Changes to a minibinder against a head-tail adaptor protein

The target was the head-tail adaptor protein from Herpetosiphon.

Target sequence: MMAIDAHFNHRCEVQRAETTQDDYNTDILTWKTHLTDVACRLVIKEERVQRTDDAERAVITTYALMVRAGTDIQHGDRIVNLVIDGVATTGGYRIDQIKPRRAASQRHITCTVEYFHDRS

Starting binder: GPPPPTAADVFEAAGRGVDVAFAAIVRAEDEDENIKDAIRRFMRENGTEGMDEESLSLLESLLQ

The predicted pose of the binder on its target:
């Protein structure tokens, strides 16, 4: 049936930006916790080895994030405090694109996400 | 103490497993391919030897 979301055993926090104005009409961006303890699955979509002129190798990793349908996420949200198999991890993931569901009956949403090392 | 791991570190330590199956699923979604066809192709091309039980269970459940 819809077995794939039975394997959403990663957990994360979703942060969403709020923009407010100070007394001088300057925008202040504040990241607030939007959702906690979200069932999800982080997926390594692709790893590419990029060679440099110095024969050094750089690994470029692209990620996807799967969540259950109905999870209130949107473009620009940040994924932080990701726990994989009980292991707390560092870093975060910005939601880049939320893919349209392939059918109304699809019980999950797949997003492209971009890793960032420094959280705010 | 040592710094906490990244997700990449955790996946690297785990080796081949259910995450490889999820990568195949995501790729099928990207290509607008039938998921069952993609899973059958993945299993044919990569085999199932050496895969852990969670990975096999996921693949089998998707083929139901």
């Amino acid at each position: 049936m819809m077995a794939i979301d039975a394997h959403f055993n990663h957990r994360c926090e979703v942060q969403r930006a709020e923009t407010t104005q100070d007394d001088y009409n300057t925008d202040i961006l504040t990241w607030k916790t939007h959702l906690t303890d979200v069932a999800c699955r982080l997926v390594i979509k692709e790893e590419r080895v990029q060679r440099t002129d110095d024969a050094e190798r750089a690994v470029i990793t692209t990620y996807a994030l799967m969540v259950r349908a109905g999870t209130d996420i949107q473009h620009g949200d940040r994924i932080v405090n990701l726990v994989i198999d009980g292991v707390a991890t560092t870093g975060g993931y910005r939601i880049d694109q939320i893919k349209p569901r392939r059918a109304a009956s699809q019980r999950h949403i797949t997003c492209t996400v971009e890793y960032f090392h420094d959280r705010s | 103490g040592p710094p906490p791991p990244t997700a990449a570190d955790v996946f690297e330590a785990a080796g081949r497993g259910v995450d490889v199956a999820f990568a195949a699923i995501v790729r099928a979604e990207d290509e607008d391919e039938n998921i069952k066809d993609a899973i059958r192709r993945f299993m044919r091309e990569n085999g199932t030897e050496g895969m852990d039980e969670e990975s096999l269970s996921l693949l089998e459940s998707l083929l139901q």

All structures and effects on binding described here were predicted by computation, and none was measured.

1. Following V18W/S61I, the binder was predicted to bind more weakly than the starting design. V18 in helix 2 and S61 in helix 4 had only grazed the target's R41 and A3, whereas the tryptophan rested on target I44 and the isoleucine on target M2. The binder's E29 and D30 gained salt bridges to target R101, but its E33 lost a backbone hydrogen bond to target R102. The added contacts did not explain the loss.

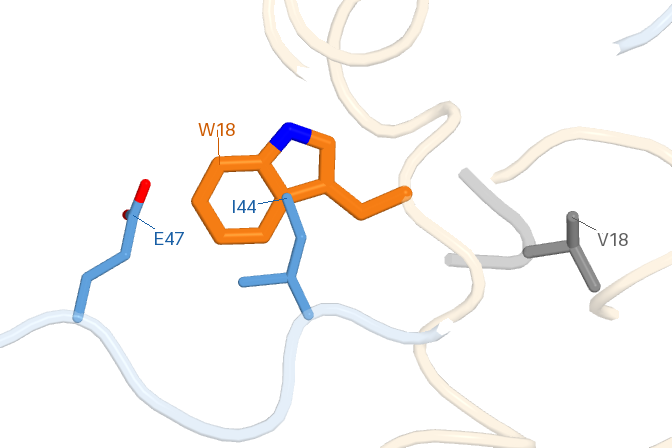
V18W near target I44 and E47, with the old binder laid onto the new pose (old side chain gray, new one orange, target residues blue). In every panel, a dashed line is a polar contact in that particular model; the discussion ignores those that don't recur across predictions.

2. The F11D/F22M variant was expected to lose affinity. In helix 1, F11 had lain against the target's H10, L42, I44 and I84, a largely hydrophobic patch where aspartate found no lasting contact. In helix 2, methionine kept the contacts of F22 with target I4, H7 and V43, but not R41 or M66. The binder shifted and its N-terminal loop left target T90. Losing either ring could have been responsible.

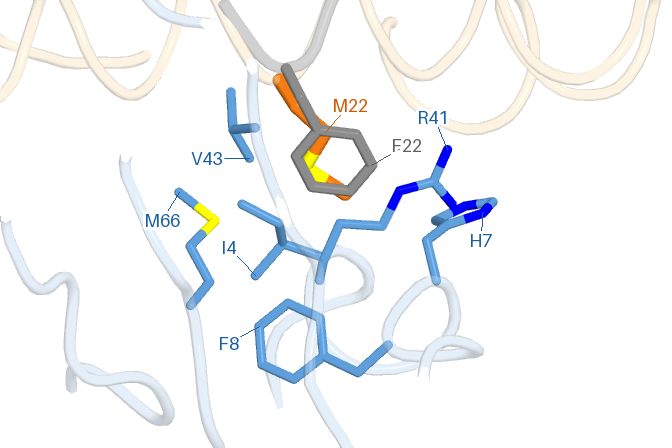
F22M among target I4, H7, F8, R41, V43 and M66.

3. Compared with the best design so far, the binder carrying A7Q/F11L showed a loss of predicted affinity. A7 in helix 1 had sat lightly against the target's L42, L82, I84, T89 and Y93. Glutamine pressed against target L42, Y63, Y93 and Y115, hydrogen bonding to Y63, while leucine at 11 kept only target I44 and I84. Burying a polar amide or covering less of the hydrophobic patch may have outweighed the new bond.

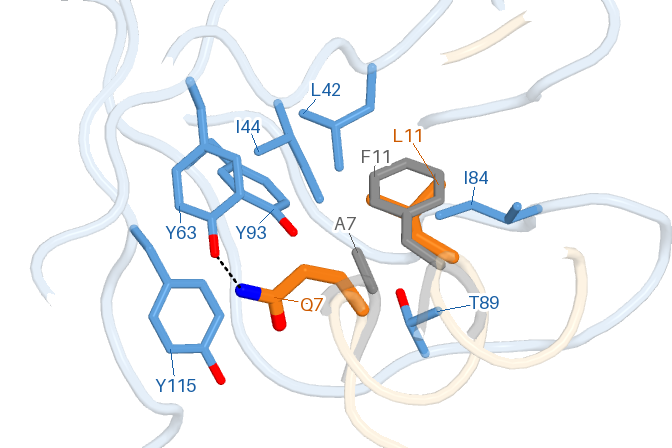
A7Q/F11L with target L42, I44, Y63, I84, T89, Y93 and Y115.

4. After A7E/E54Q, modelled binding was far weaker. The glutamate hydrogen bonded to the target's Y93 and G91 backbone, but lay among its L42, L82 and I84, where stripping water from a charge was probably costly. In helix 4, glutamine gave up the salt bridge from E54 to target R41. The backbone hydrogen bond between binder P5 and target T90 also disappeared.

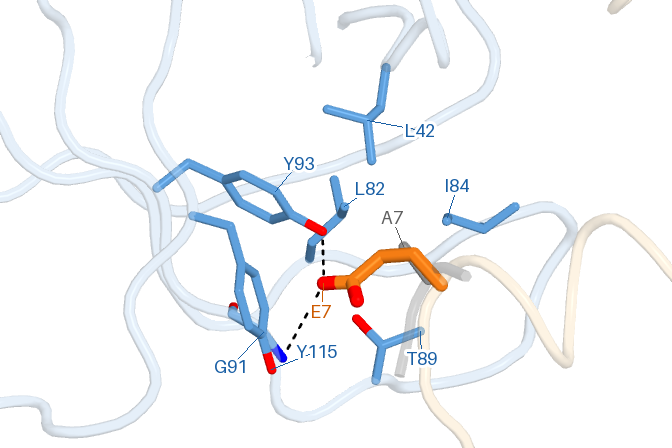
A7E with target L42, L82, I84, T89, G91, Y93 and Y115.

5. The V18D/E54D variant was predicted to lose a great deal of affinity. It could not be placed reliably on the target, so its contacts were unknown. Both original residues had faced target R41, V18 loosely and E54 through a salt bridge. A shorter acid at 54 might have reached that arginine poorly, and another acid beside binder D19 might have crowded negative charge.

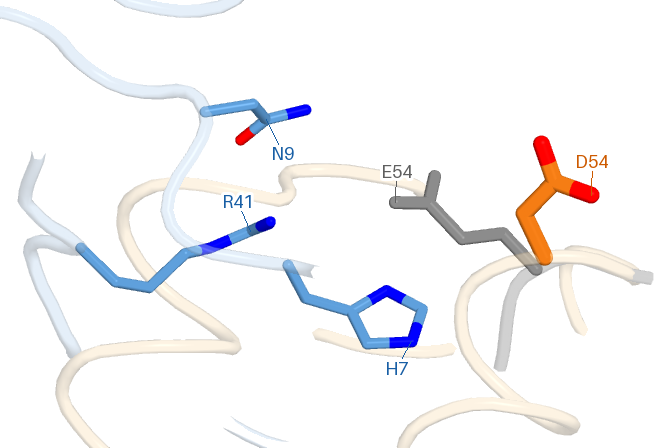
E54D near target H7, N9 and R41, with the variant laid onto the earlier design's pose.

6. Against the best design so far, A28D showed a large loss of computed affinity. This helix 2 alanine had only brushed target R102. Aspartate formed a salt bridge with target R101 and a backbone hydrogen bond to target K99, but the binder's I25, V26 and E29 lost their contacts with target I4, V43 and H108, respectively. The new attraction seemed to draw the helix out of its seat.

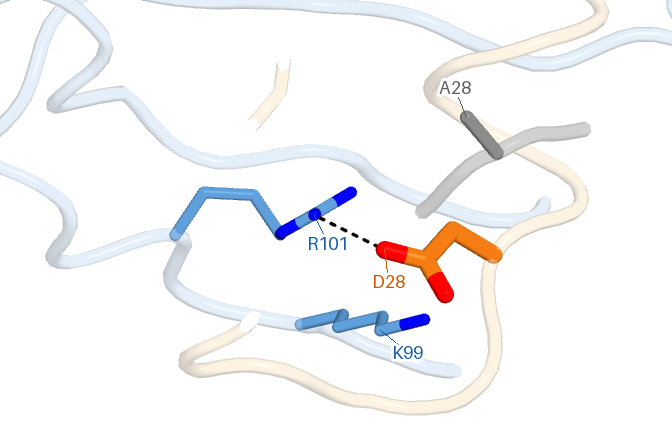
A28D beside target K99 and R101.

7. Following F22W/I35V, the binder was expected to bind about as strongly as before, and neither change was kept. Tryptophan preserved the contacts of F22 and added target F8, suggesting room for a larger ring. Valine in helix 3 skimmed target R102, as isoleucine had. Binder S61 gained a hydrogen bond to target H7, while binder R27 lost one to the backbone of target K45.

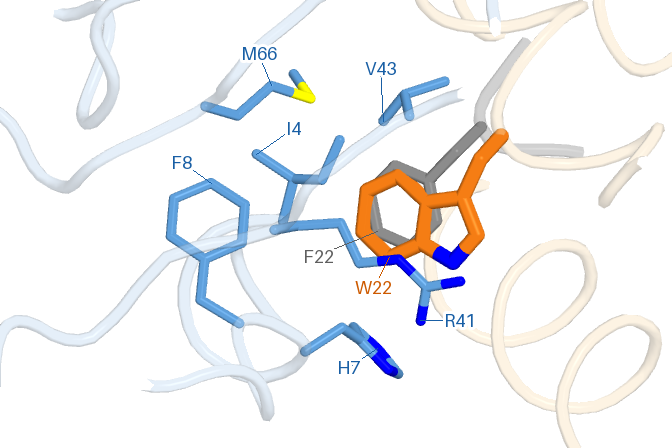
F22W among target I4, H7, F8, R41, V43 and M66.

8. The E29R/L62N variant suffered a large drop in predicted affinity. E29 in helix 2 had hydrogen bonded to the target's H108 and T110, whereas arginine bonded to target Q106 and brought positive charge to an already basic region, probably a poor exchange. In helix 4, asparagine lost the faint contact that L62 had made with target I4.

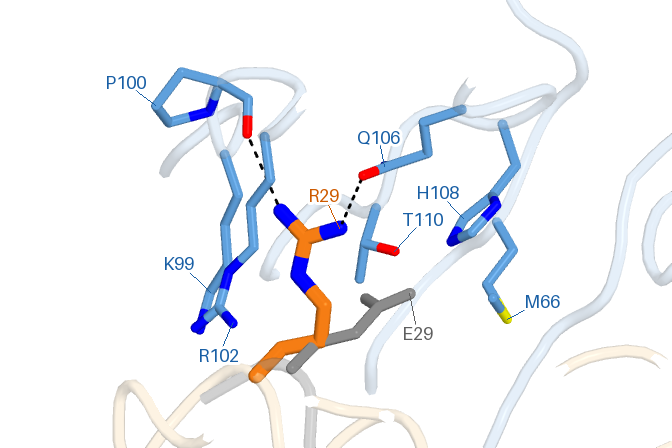
E29R with nearby target residues, including K99, R102, Q106, H108 and T110.

9. Relative to the best design so far, the binder carrying F22I/A28E showed a large loss of modelled affinity. No dependable binding arrangement emerged. Branched isoleucine may have filled the broad site around target H7, V43 and M66 poorly, and an acid at 28 may have disturbed helix 2, as aspartate appeared to.

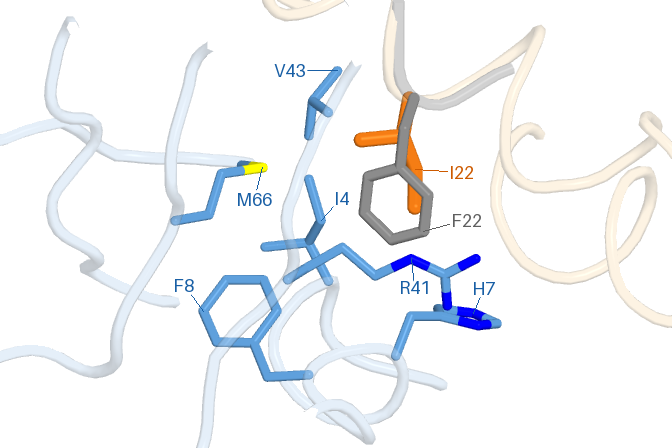
F22I with target I4, H7, F8, R41, V43 and M66.

10. Following A8E, the binder was predicted to bind more strongly. The helix 1 alanine had scarcely reached target Y63, whereas glutamate lay against target T61 and hydrogen bonded to it. The longer side chain apparently found a polar partner without sacrificing other contacts. This became the best design so far.

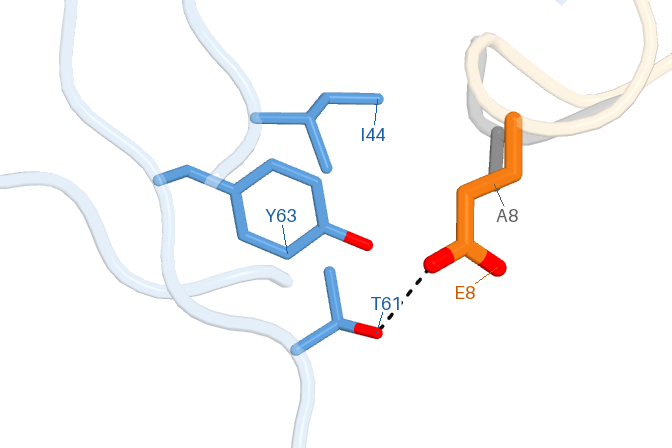
A8E near target I44, T61 and Y63.

11. The P5L/A14G variant, built on A8E, was expected to lose affinity. Leucine kept the loop's backbone hydrogen bonding to target T90, and neither residue at 14 engaged the target steadily, but binder R16 lost its salt bridge to target D85. Removing a proline and putting glycine in helix 1 may both have made this region too flexible.

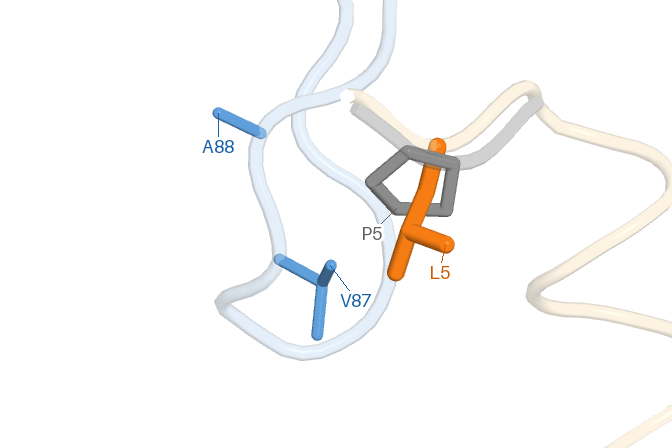
P5L beside target V87 and A88.

12. Compared with the best design so far, the binder carrying F11M/L62V showed a gain in predicted affinity. Methionine held target I44 and I84 but not H10 or L42, and valine settled against target M2, which leucine had only grazed. The binder's E8, V26 and S61 gained contacts with target I44, M66 and H7, respectively, while contacts with target T61 and I4 were lost. The overall fit may have improved, though neither change could be credited alone. Both were carried forward.

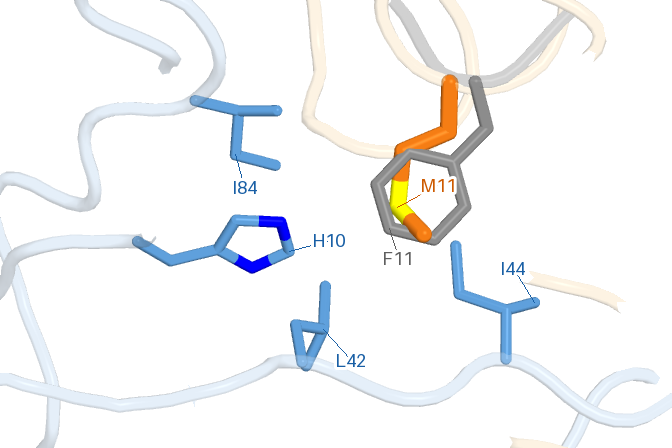
F11M against target H10, L42, I44 and I84.

13. With E12R/S55A, computed binding was stronger. E12 in helix 1 had made no lasting contact, whereas arginine lay against target I44, presumably through its long aliphatic stem. Binder A7 also settled onto target T89 and Y93. Position 55 in helix 4 had no stable target contact either way, although alanine may have steadied the helix. Both changes joined the best design so far.

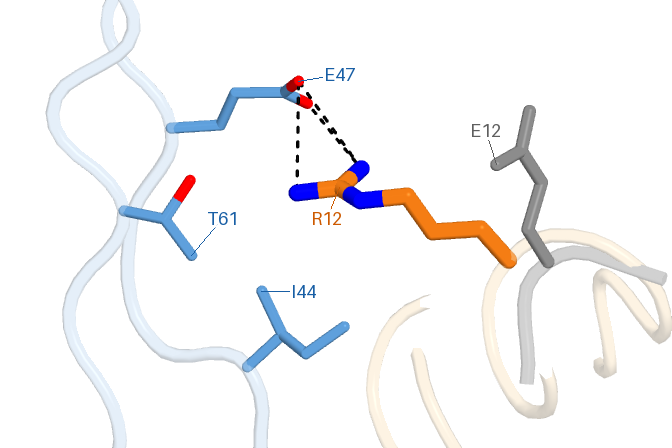
E12R near target I44, E47 and T61.

14. The A7K/L58I variant was predicted to lose much of its affinity. Lysine abandoned the alanine's place on target T89 and Y93, and isoleucine in helix 4 kept target H7 but lost I4. The binder shifted, breaking hydrogen bonds from its P5 and E8 to target T90 and Y63. A long, charged side chain probably could not fit where alanine had, though L58I may have contributed.

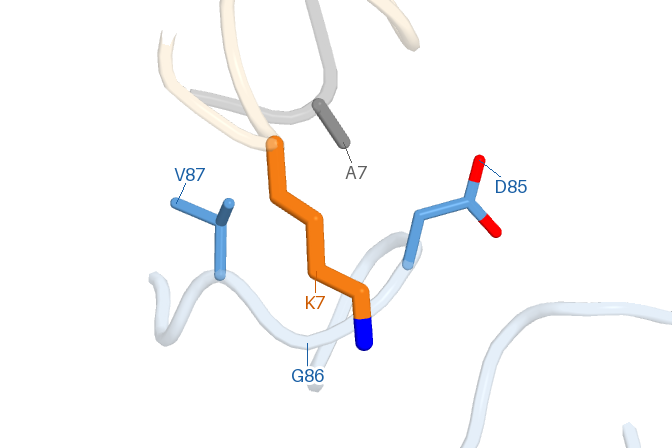
A7K near target D85, G86 and V87, with the old binder laid onto the new pose.

15. Against the best design so far, A7H showed a loss of modelled affinity. Histidine kept target Y93 and exchanged T89 for L42 and Y63. Meanwhile, the binder's E8 and R12 came away from target I44, and its M11 from target H10. This isolated change suggested that bulk at 7 unseated helix 1, consistent with the losses in variants containing glutamine, glutamate or lysine there.

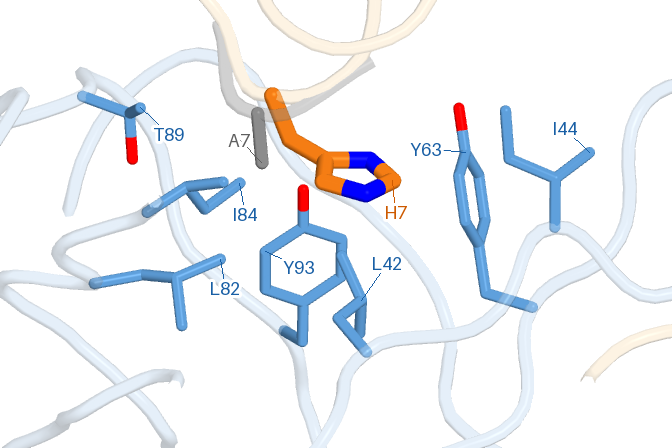
A7H among target L42, I44, Y63, L82, I84, T89 and Y93.

16. Following D30Y/V62L, the binder was expected to bind more weakly. D30 in helix 2 had formed salt bridges with the target's K45 and K99. Tyrosine instead leaned on target K99, T110 and T112, which probably did not repay the lost charge pairing. Restoring leucine at 62 also gave up the contact with target M2, so the cause remained ambiguous.

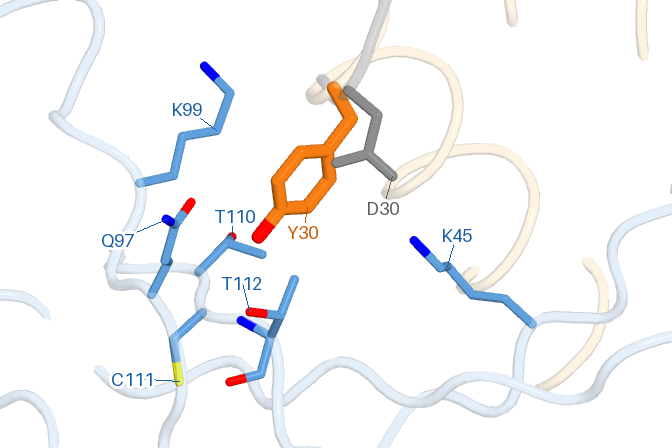
D30Y with target K45, Q97, K99, T110, C111 and T112.

17. The M11L variant was predicted to keep about the same affinity, and methionine was retained. Leucine covered target L42, I44 and I84, missing only H10, and binder P4 gained contact with target T90. This tolerance hinted that glutamine had been the greater liability in A7Q/F11L, although the surrounding sequence differed.

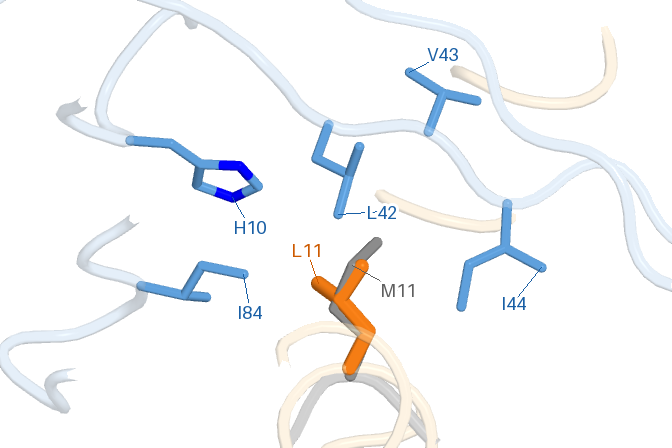
M11L against target H10, L42, V43, I44 and I84.

18. Relative to the best design so far, the binder carrying D32V showed a large loss of computed affinity. D32, in the loop after helix 2, had only lightly touched target R102, and valine made no stable contact. Binder E29 gained a salt bridge to target R101, but the binder's E33, V26 and R12 lost contacts with target R102, M66 and I44, respectively. The aspartate's own contacts explained little; it may have shaped the loop or complemented the nearby positive charge.

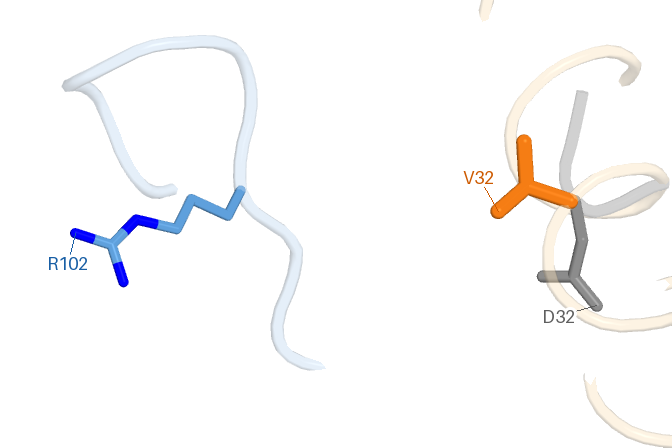
D32V beside target R102.

The best design overall was variant 13, which carried A8E/F11M/E12R/S55A/L62V. It was predicted to bind far better than the starting design, with a confidently modelled interface.

Final binder: GPPPPTAEDVMRAAGRGVDVAFAAIVRAEDEDENIKDAIRRFMRENGTEGMDEEALSLLESVLQ

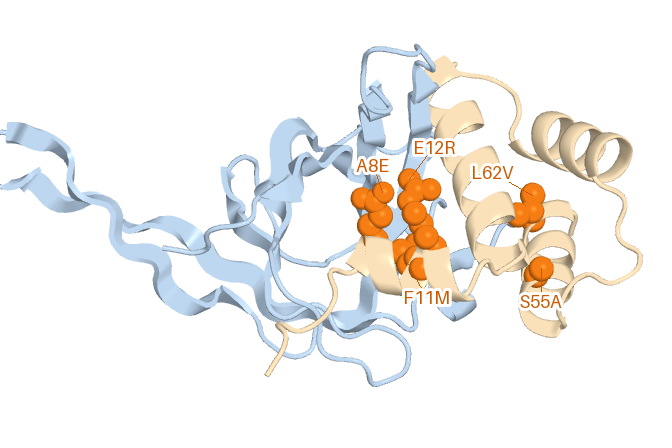
The final complex, with the target pale blue, the binder pale orange and side chains that differ from the start as orange spheres.

On helix 1, the predictions favored a small alanine at 7, a glutamate at 8 within reach of target T61 or Y63, and methionine or leucine at 11 over target L42, I44 and I84. Arginine at 12 and valine at 62, against target I44 and M2, were each favored as part of a pair. On helix 2, the preferred designs kept an aromatic residue at 22 and valine at 26 over target V43 and M66. They also kept acids at 19 and 54 for target R41, at 29 for target H108 and T110, and at 30 for target K45 and K99, along with the backbone bond from binder P5 to target T90.

The clearest things to avoid were bulk at 7, aspartate at 28 and valine in place of D32. Paired changes also cautioned against an acid at 11, a non-aromatic residue at 22 and replacing the acids at 29, 30 or 54. A new contact alone was no guarantee of stronger predicted binding.